Client: A tyrosine in one of the target's loops sits against a cluster of binder tyrosines. It belongs to a Rieske domain-containing protein from Muribaculaceae, and the design is an 85-residue minibinder.

The target sequence is: MKAKFIGTAIALAICGMLNSCETVDDDRIPYNGVYIDLGNLSYWQIYGVHYLGDYNRFIKEDRIPSNFHYNVTAETGFGGVLLVTGIDNTPLAYDLSCPVEIKRNIRVQFNPDTRIATCPVCHSEYDVCEFGGSPISGDAKRHRWGLRPYVVVPAIDGGYKIRQR

The starting binder is: DEEEENARLEAEFTRIFNLFETDGAEAEREAEALLAKYRGSDNPYAQFLYDRLKNYLKGYRKYRRYRRRRRRRRRRSRRSSSRSQ

A model of the two together, with the target as the first chain:
């Protein structure tokens, strides 16, 4: 009985410690839908991402990127979508909104040379290429607030689709 | 009209992106020429395509340098292994 209770307490403590060590709050940005279809290879060539340091932004209400066709089912989340190439050469996506400011129009800015996304208001920095939008400096780091991540899923026609989780 | 110009721009840049798949050296030369042609354009779509190609070319060059260094290391490793017999 005592060994069984001790084993249970140790297992719960380990799970608690692992959750605490990994706990970045990436759910502060309000939920809006995300659907961006770059499944056609020609669309992916122009609007997608190809090498580390490559990026694009999708903001339906501002018609960004230029000349990009948004159909009625397309949605770009709360502040828009940031698309980048991760360090493993796979595409990654996040909401553009800073989780400190929580405003549709206060968007992180990606630097392709440093590969860091930075909020222009609070100056918090986020690692979008290796650590899933985790905060690395500023108010975001102090509170462990990360960018809201989305998924980038391969399509049959050689491109990708960007969706909410 | 603007739609026709944007279609021509899209085709022009798409050809260069496709050329990188088959002839990287020629694609690099043509990319430089296309960047020079559209640097500072007033057309928002041309500005977008310019920035896209500029970033692509930067990434391509970094990747090419990485691959050449790996090939040199593999060739040296083979020569060292062959000489140690």
């Amino acid at each position: 009985m005592k060994a069984k209770f001790i084993g249970t307490a140790i297992a719960l403590a380990i799970c608690g410690m692992l959750n605490s060590c990994e706990t970045v709050d990436d759910d502060r940005i309000p939920y809006n839908g995300v659907y961006i279809d770059l499944g056609n290879l020609s669309y992916w060539q122009i609007y997608g991402v190809h090498y580390l340091g490559d990026y694009n932004r999708f903001i339906k209400e501002d018609r960004i990127p230029s000349n990009f066709h948004y159909n009625v089912t397309a949605e770009t989340g709360f502040g828009g979508v940031l698309l980048v190439t991760g360090i493993d050469n796979t595409p990654l996506a996040y909401d553009l909104s800073c989780p400190v400011e929580i405003k549709r129009n206060i968007r992180v800015q990606f630097n392709p040379d440093t590969r860091i996304a930075t909020c222009p208001v609070c100056h918090s920095e986020y690692d979008v290429c290796e650590f899933g939008g985790s905060p690395i400096s500023g108010d975001a780091k102090r509170h462990r607030w990360g960018l809201r991540p989305y998924v980038v899923v391969p399509a049959i026609d050689g491109g990708y689709k960007i969706r909410q989780r | 009209d603007e739609e026709e110009e944007n279609a021509r721009l899209e085709a022009e840049f798409t050809r260069i992106f496709n050329l990188f798949e088959t002839d990287g050296a020629e694609a690099e030369r043509e990319a430089e020429a296309l960047l020079a042609k559209y640097r500072g354009s007033d057309n928002p779509y041309a500005q977008f395509l310019y920035d896209r190609l500029k970033n692509y070319l930067k990434g391509y060059r970094k990747y090419r340098r990485y691959r050449r260094r790996r090939r040199r290391r593999r060739r040296r490793s083979r020569r060292s292994s062959s000489r140690s017999q």

Consultant: That is the target's Y51. The site also takes in a helical stretch around Q45 and I46, the acidic D54, and a loop carrying P65, S66 and N67. The binder meets it with its first and third helices. Every structure and outcome here is a computational prediction, with no experiment behind it. Each mutant is built on, and compared with, the incumbent, meaning the best design so far.

Client: The first mutant has N18→V, Y45→L and G59→R. Binder N18 hydrogen-bonds to target Q45, binder Y45 hydrogen-bonds to target Y47 and rests against S66 and N67, and G59 grazes target Y51. Is it predicted to be the better binder?

Consultant: No, far worse. V18 finds no steady partner, and L45 keeps only target N67. R59 reaches target Y51 and the L52 backbone, but binder K58 loses its salt bridge to target D113. The new arginine may disturb its neighbors, though no swap can be blamed alone.

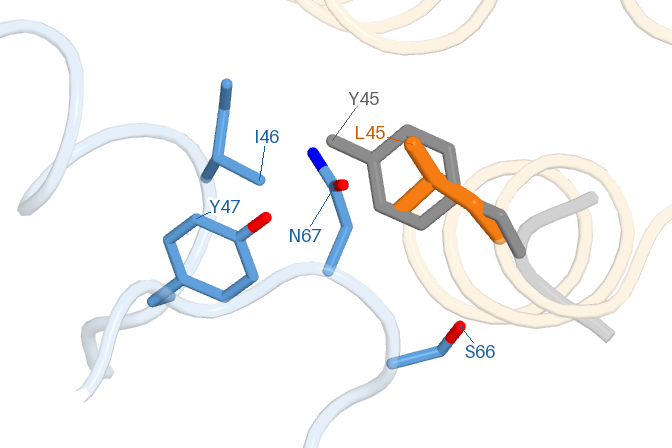
Y45→L near target Y47, S66 and N67, with the old side chain gray, the new one orange and target residues blue. Dashes in these pictures mark polar contacts in a single prediction; a bond that most other predictions lack is treated as absent in the text.

Client: Next come E10→Q, F17→Y and F48→K. E10 lies against target I46, F17 brushes target Q45, and F48 nestles among target Y47, N56 and P65. Is binding lost?

Consultant: Yes, predicted binding declines sharply, and no reliable pose emerges. Putting a charge where a ring meets tyrosine and proline could be costly, but the other swaps may contribute.

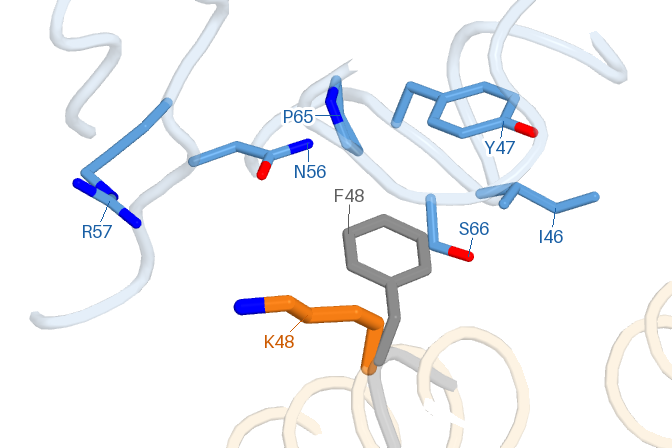
F48→K, overlaid on the incumbent's pose, near target Y47, N56 and P65.

Client: Take F17→V, P44→L and R52→D. F17 skims target Q45, and P44 skims target S66. R52 forms a salt bridge with target D54 and hydrogen-bonds to the backbone of I46, G48 and Y55. Does this mutant hold the target more firmly?

Consultant: No, it is predicted to hold far less firmly, with no trustworthy pose. Aspartate would face an acid and backbone oxygens that suit a positive group, a plausible cause among several.

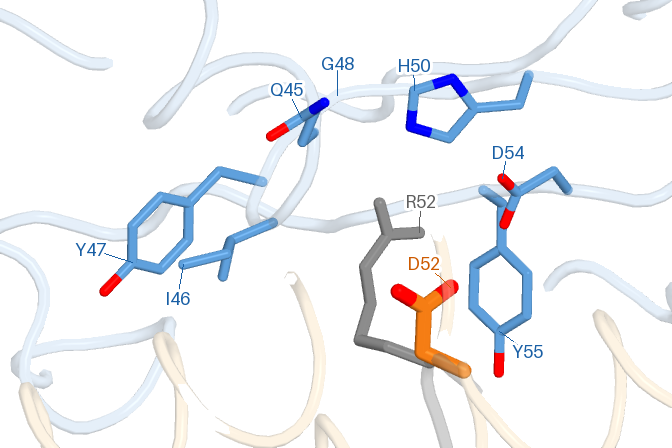
R52→D, overlaid on the incumbent's pose, near target I46, G48, D54 and Y55.

Client: What about R52→S alone, replacing that same arginine beside target D54? Is it the better binder?

Consultant: No, it is predicted far worse, and its placement is uncertain. This isolates position 52. Serine is presumably too short to reach the target's backbone, and it has no charge to pair with D54.

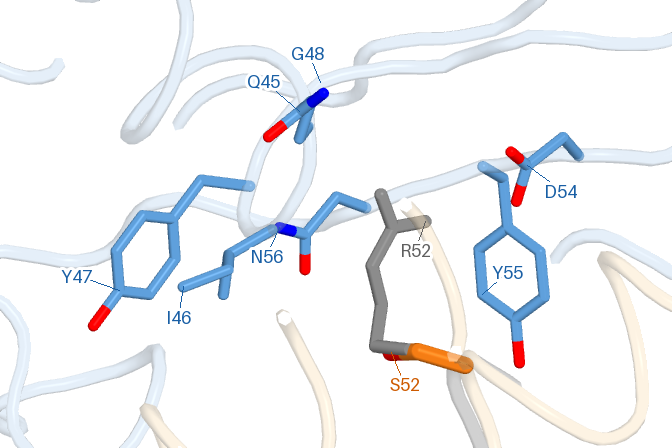
R52→S, overlaid on the incumbent's pose, near target G48, D54 and Y55.

Client: Now F17→Q, where the ring makes only glancing contact with target Q45. Is binding lost?

Consultant: Yes, the predicted decline is large, and the binder has no convincing pose. So faint a contact doesn't explain that. Perhaps the hydrophobic side chain supports the binder's own helix packing.

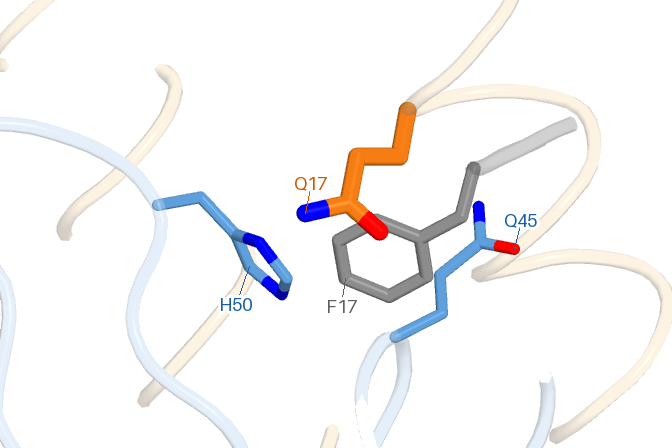
F17→Q near target Q45 and H50.

Client: I'm curious about F17→K, at the same spot beside target Q45. Is the target bound more firmly?

Consultant: No, far less firmly in the prediction. K17 gains a hydrogen bond to the target's Q45 backbone, but binder N6 leaves target N67, and binder Y45 loses its bond to Y47. A new polar contact apparently cannot replace hydrophobic bulk here.

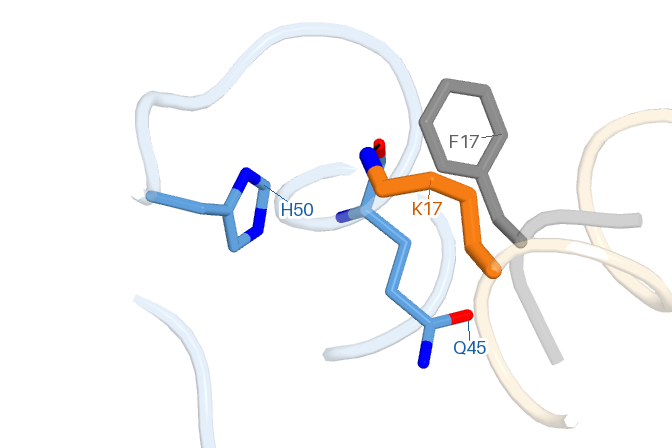
F17→K near target Q45 and H50.

Client: Y45→F removes the hydroxyl from the binder tyrosine that bonds to target Y47 and leans on S66 and N67. Is this the better binder?

Consultant: Yes, predicted better, and it becomes the incumbent. F45 still lies against target S66 and N67, and gains a backbone hydrogen bond with S66. The bond to Y47 seems dispensable, and without it the ring may settle more comfortably along the loop.

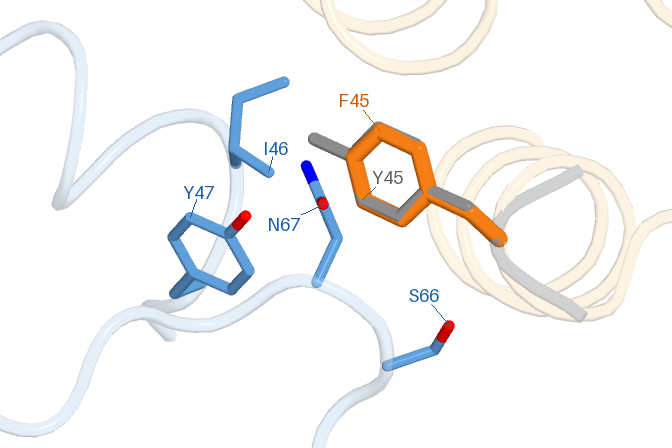
Y45→F near target Y47, S66 and N67.

Client: Then N18→F, F48→Y and R52→K. N18 now hardly reaches target Q45, F48 sits among target Y47, N56 and P65, and R52 engages target D54 and the nearby backbone. Is binding lost?

Consultant: No, predicted binding is gained, and all three swaps carry forward. F18 covers target L41, S42 and Q45. Y48 keeps the ring's packing and adds hydrogen bonds to target N56 and the I46 backbone. K52 retains the D54 salt bridge and the bond to the G48 backbone. Broader packing and a well-placed hydroxyl probably help while the charge is conserved, but their shares can't be separated.

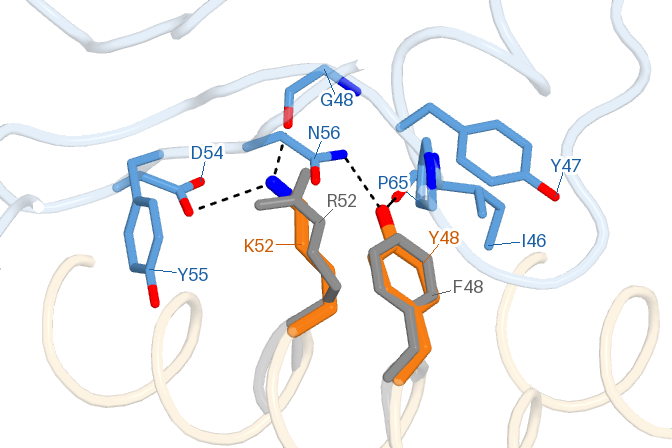
R52→K and F48→Y near target I46, G48, D54, N56 and P65.

Client: Binder Y56 rests against target H50 and Y51. Does Y56→I leave the target bound more firmly?

Consultant: Yes, more firmly by prediction, so I56 joins the incumbent. It touches the same rings, while binder K52 now lies against target D54 and binder E10 against I46. Some packing by binder F45 and L49 disappears. Replacing the bulky ring may let the helix reseat, though the contacts give no clear explanation.

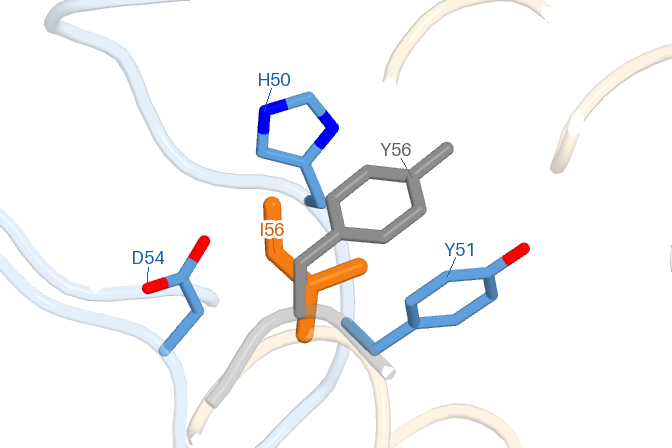
Y56→I near target H50, Y51 and D54.

Client: Consider T14→K, P44→N and I56→L. T14 grazes target Q45 and I46, P44 grazes target S66, and I56 contacts target H50 and Y51. Is this the better binder?

Consultant: No, predicted far worse. K14 reaches target S42 and I46, while N44 and L56 keep their predecessors' contacts. Binder K52, however, loses its packing against target D54 and its bond to the Y55 backbone. That loosening may matter, but I can't tie it to one swap.

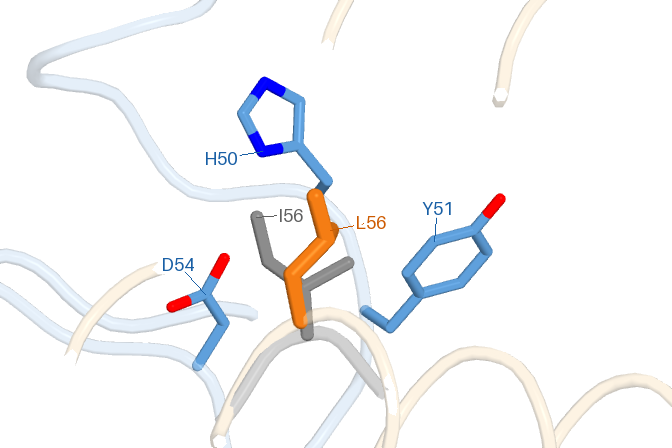
I56→L near target H50, Y51 and D54.

Client: S84→F changes a residue near the binder's C-terminus with no lasting target contact. Is binding lost?

Consultant: No, predicted binding is preserved at about the same level, and the incumbent stays. F84 finds no partner either, so it is probably too remote to matter.

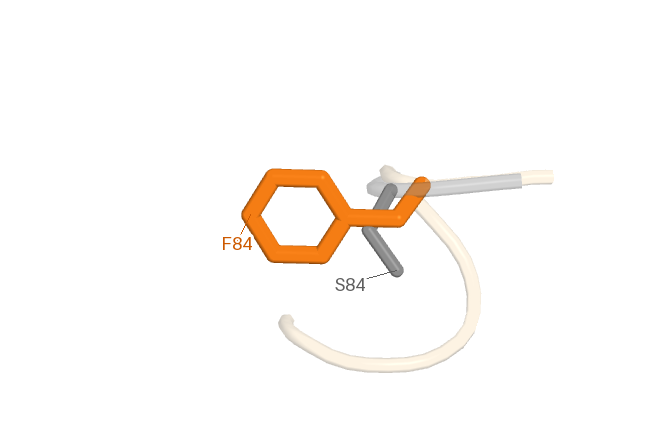
S84→F, with the old binder overlaid on the new pose and no target residue close enough to draw.

Client: I'd value your view on I56→R, replacing the isoleucine against target H50 and Y51. Is the hold firmer?

Consultant: No, it is modelled as about equally firm, so I56 remains. R56 keeps that packing, hydrogen-bonds to target Q45 and H50, and forms a salt bridge with D54, while binder K52 stops packing against D54. The new bonds may merely offset the cost of shedding water and crowding another positive charge.

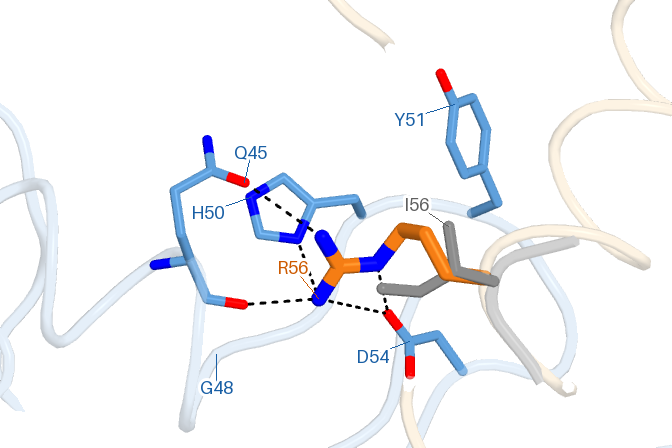
I56→R near target Q45, H50, Y51 and D54.

Client: In this incumbent, F17 lies against target Q45 and I46. Is F17→M the better binder?

Consultant: No, predicted comparable, and F17 is kept. M17 touches target Q45 and H50. Binder F13 and T14 pick up target I46, while binder E21 loses its bond to Q45. Given the glutamine and lysine results, a sizeable hydrophobic side chain seems more important than a ring, though those swaps were made in an earlier design.

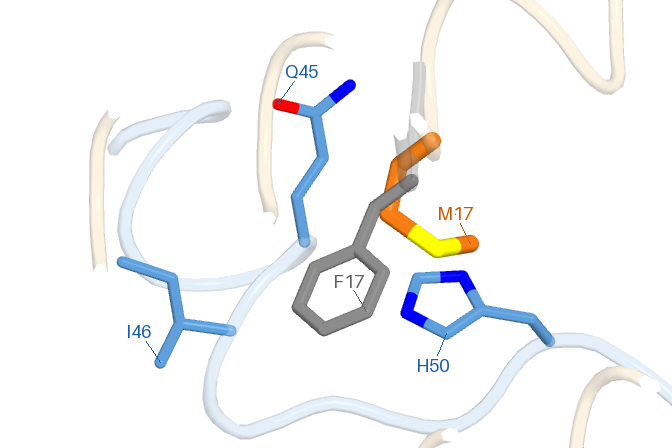
F17→M near target Q45, I46 and H50.

Client: R76→S, R78→S and S84→F all alter the far end of the third helix, where none of these residues steadily touches the target. Is binding lost?

Consultant: No, it is expected to be roughly preserved, and the incumbent stands. The replacements make no stable contacts either, which suggests those arginines contribute little to the interface.

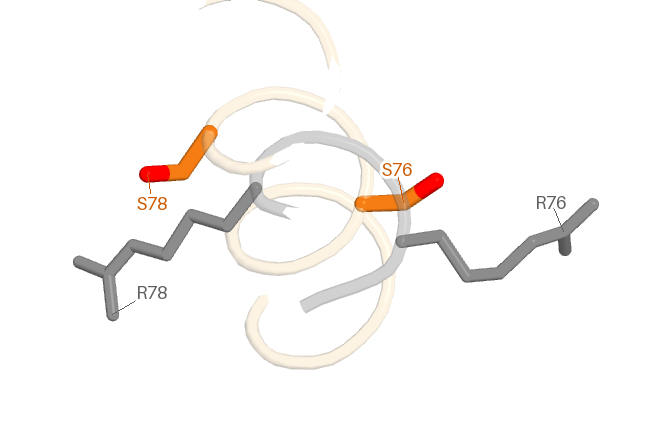
R76→S and R78→S, with no target residue close enough to draw.

Client: Now E21→V, F45→Y and Y48→Q. E21 hydrogen-bonds to target Q45, F45 engages target S66 and N67, and Y48 both packs and hydrogen-bonds around target I46, Y47, N56 and P65. Is the target held more firmly?

Consultant: No, far less firmly according to the prediction. V21 scarcely reaches target Q45, and binder Y45 trades the S66 bond for one to Y47. Q48 contacts target P65 and S66 but abandons I46, Y47 and N56. Losing that ring is a likely cost, although this mutant also reverses the favorable swap at 45.

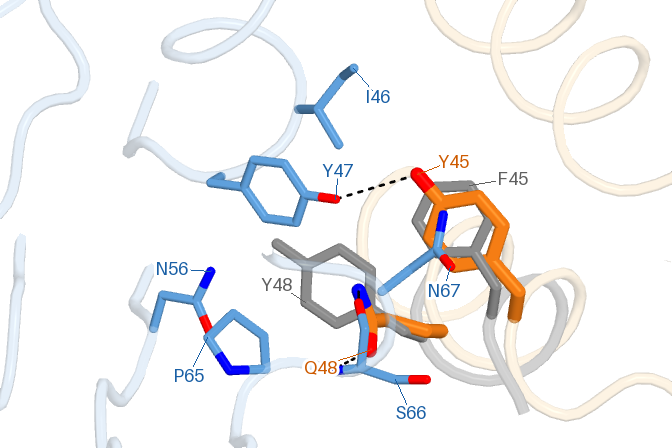
Y48→Q and F45→Y near target Y47, N56, P65, S66 and N67.

Client: Take F17→R, Y48→H and L49→Q. F17 rests on target Q45 and I46, Y48 sits among target Y47, N56 and P65, and L49 just brushes target I46. Is this the better binder?

Consultant: No, predicted far worse, with no dependable pose. Each swap puts a more polar group in place of hydrophobic bulk. That fits earlier trouble at 17 and 48 without singling out either.

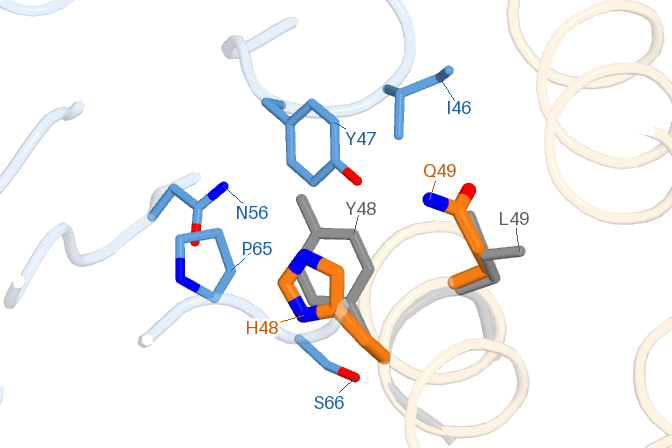
Y48→H and L49→Q, overlaid on the incumbent's pose, near target I46, Y47, N56 and P65.

Client: Which design comes out best overall?

Consultant: The one carrying N18→F, Y45→F, F48→Y, R52→K and Y56→I. It is predicted to bind far better than the start, with a confidently modelled interface.

Its sequence is: DEEEENARLEAEFTRIFFLFETDGAEAEREAEALLAKYRGSDNPFAQYLYDKLKNILKGYRKYRRYRRRRRRRRRRSRRSSSRSQ

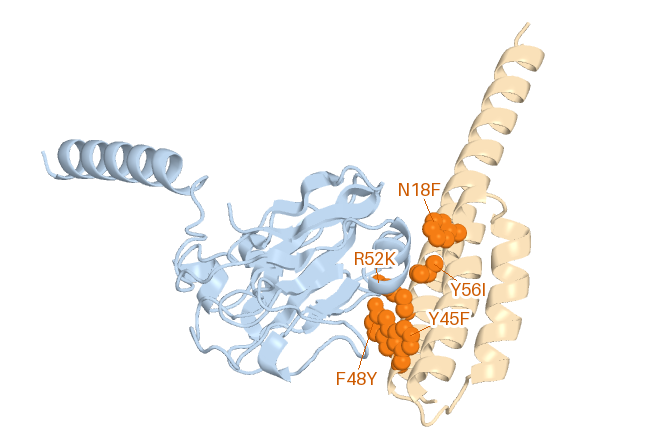
The final complex, with the target pale blue, the binder pale orange and side chains that differ from the start as orange spheres.

Client: So what does this target want from a binder?

Consultant: The predictions favor a long, positive side chain at binder position 52, facing target D54 and the neighboring backbone. They favor an aromatic ring at 48 among target Y47, N56 and P65, with tyrosine adding hydrogen bonds, and phenylalanine over tyrosine at 45 beside the S66 loop. At 56, isoleucine or arginine suits target H50 and Y51.

On the first helix, they favor phenylalanine or methionine at 17. The best design also lays F18 across target L41, S42 and Q45, though that swap never appears alone. Binder E21 and K58 pair with target Q45 and D113, while F20 and Y60 flank target Y51.

The predictions argue against short or acidic residues at 52, polar ones at 17 and, less certainly, giving up the large ring at 48. Swaps near the C-terminus offer little, and extra hydrogen bonds alone do not ensure better predicted binding.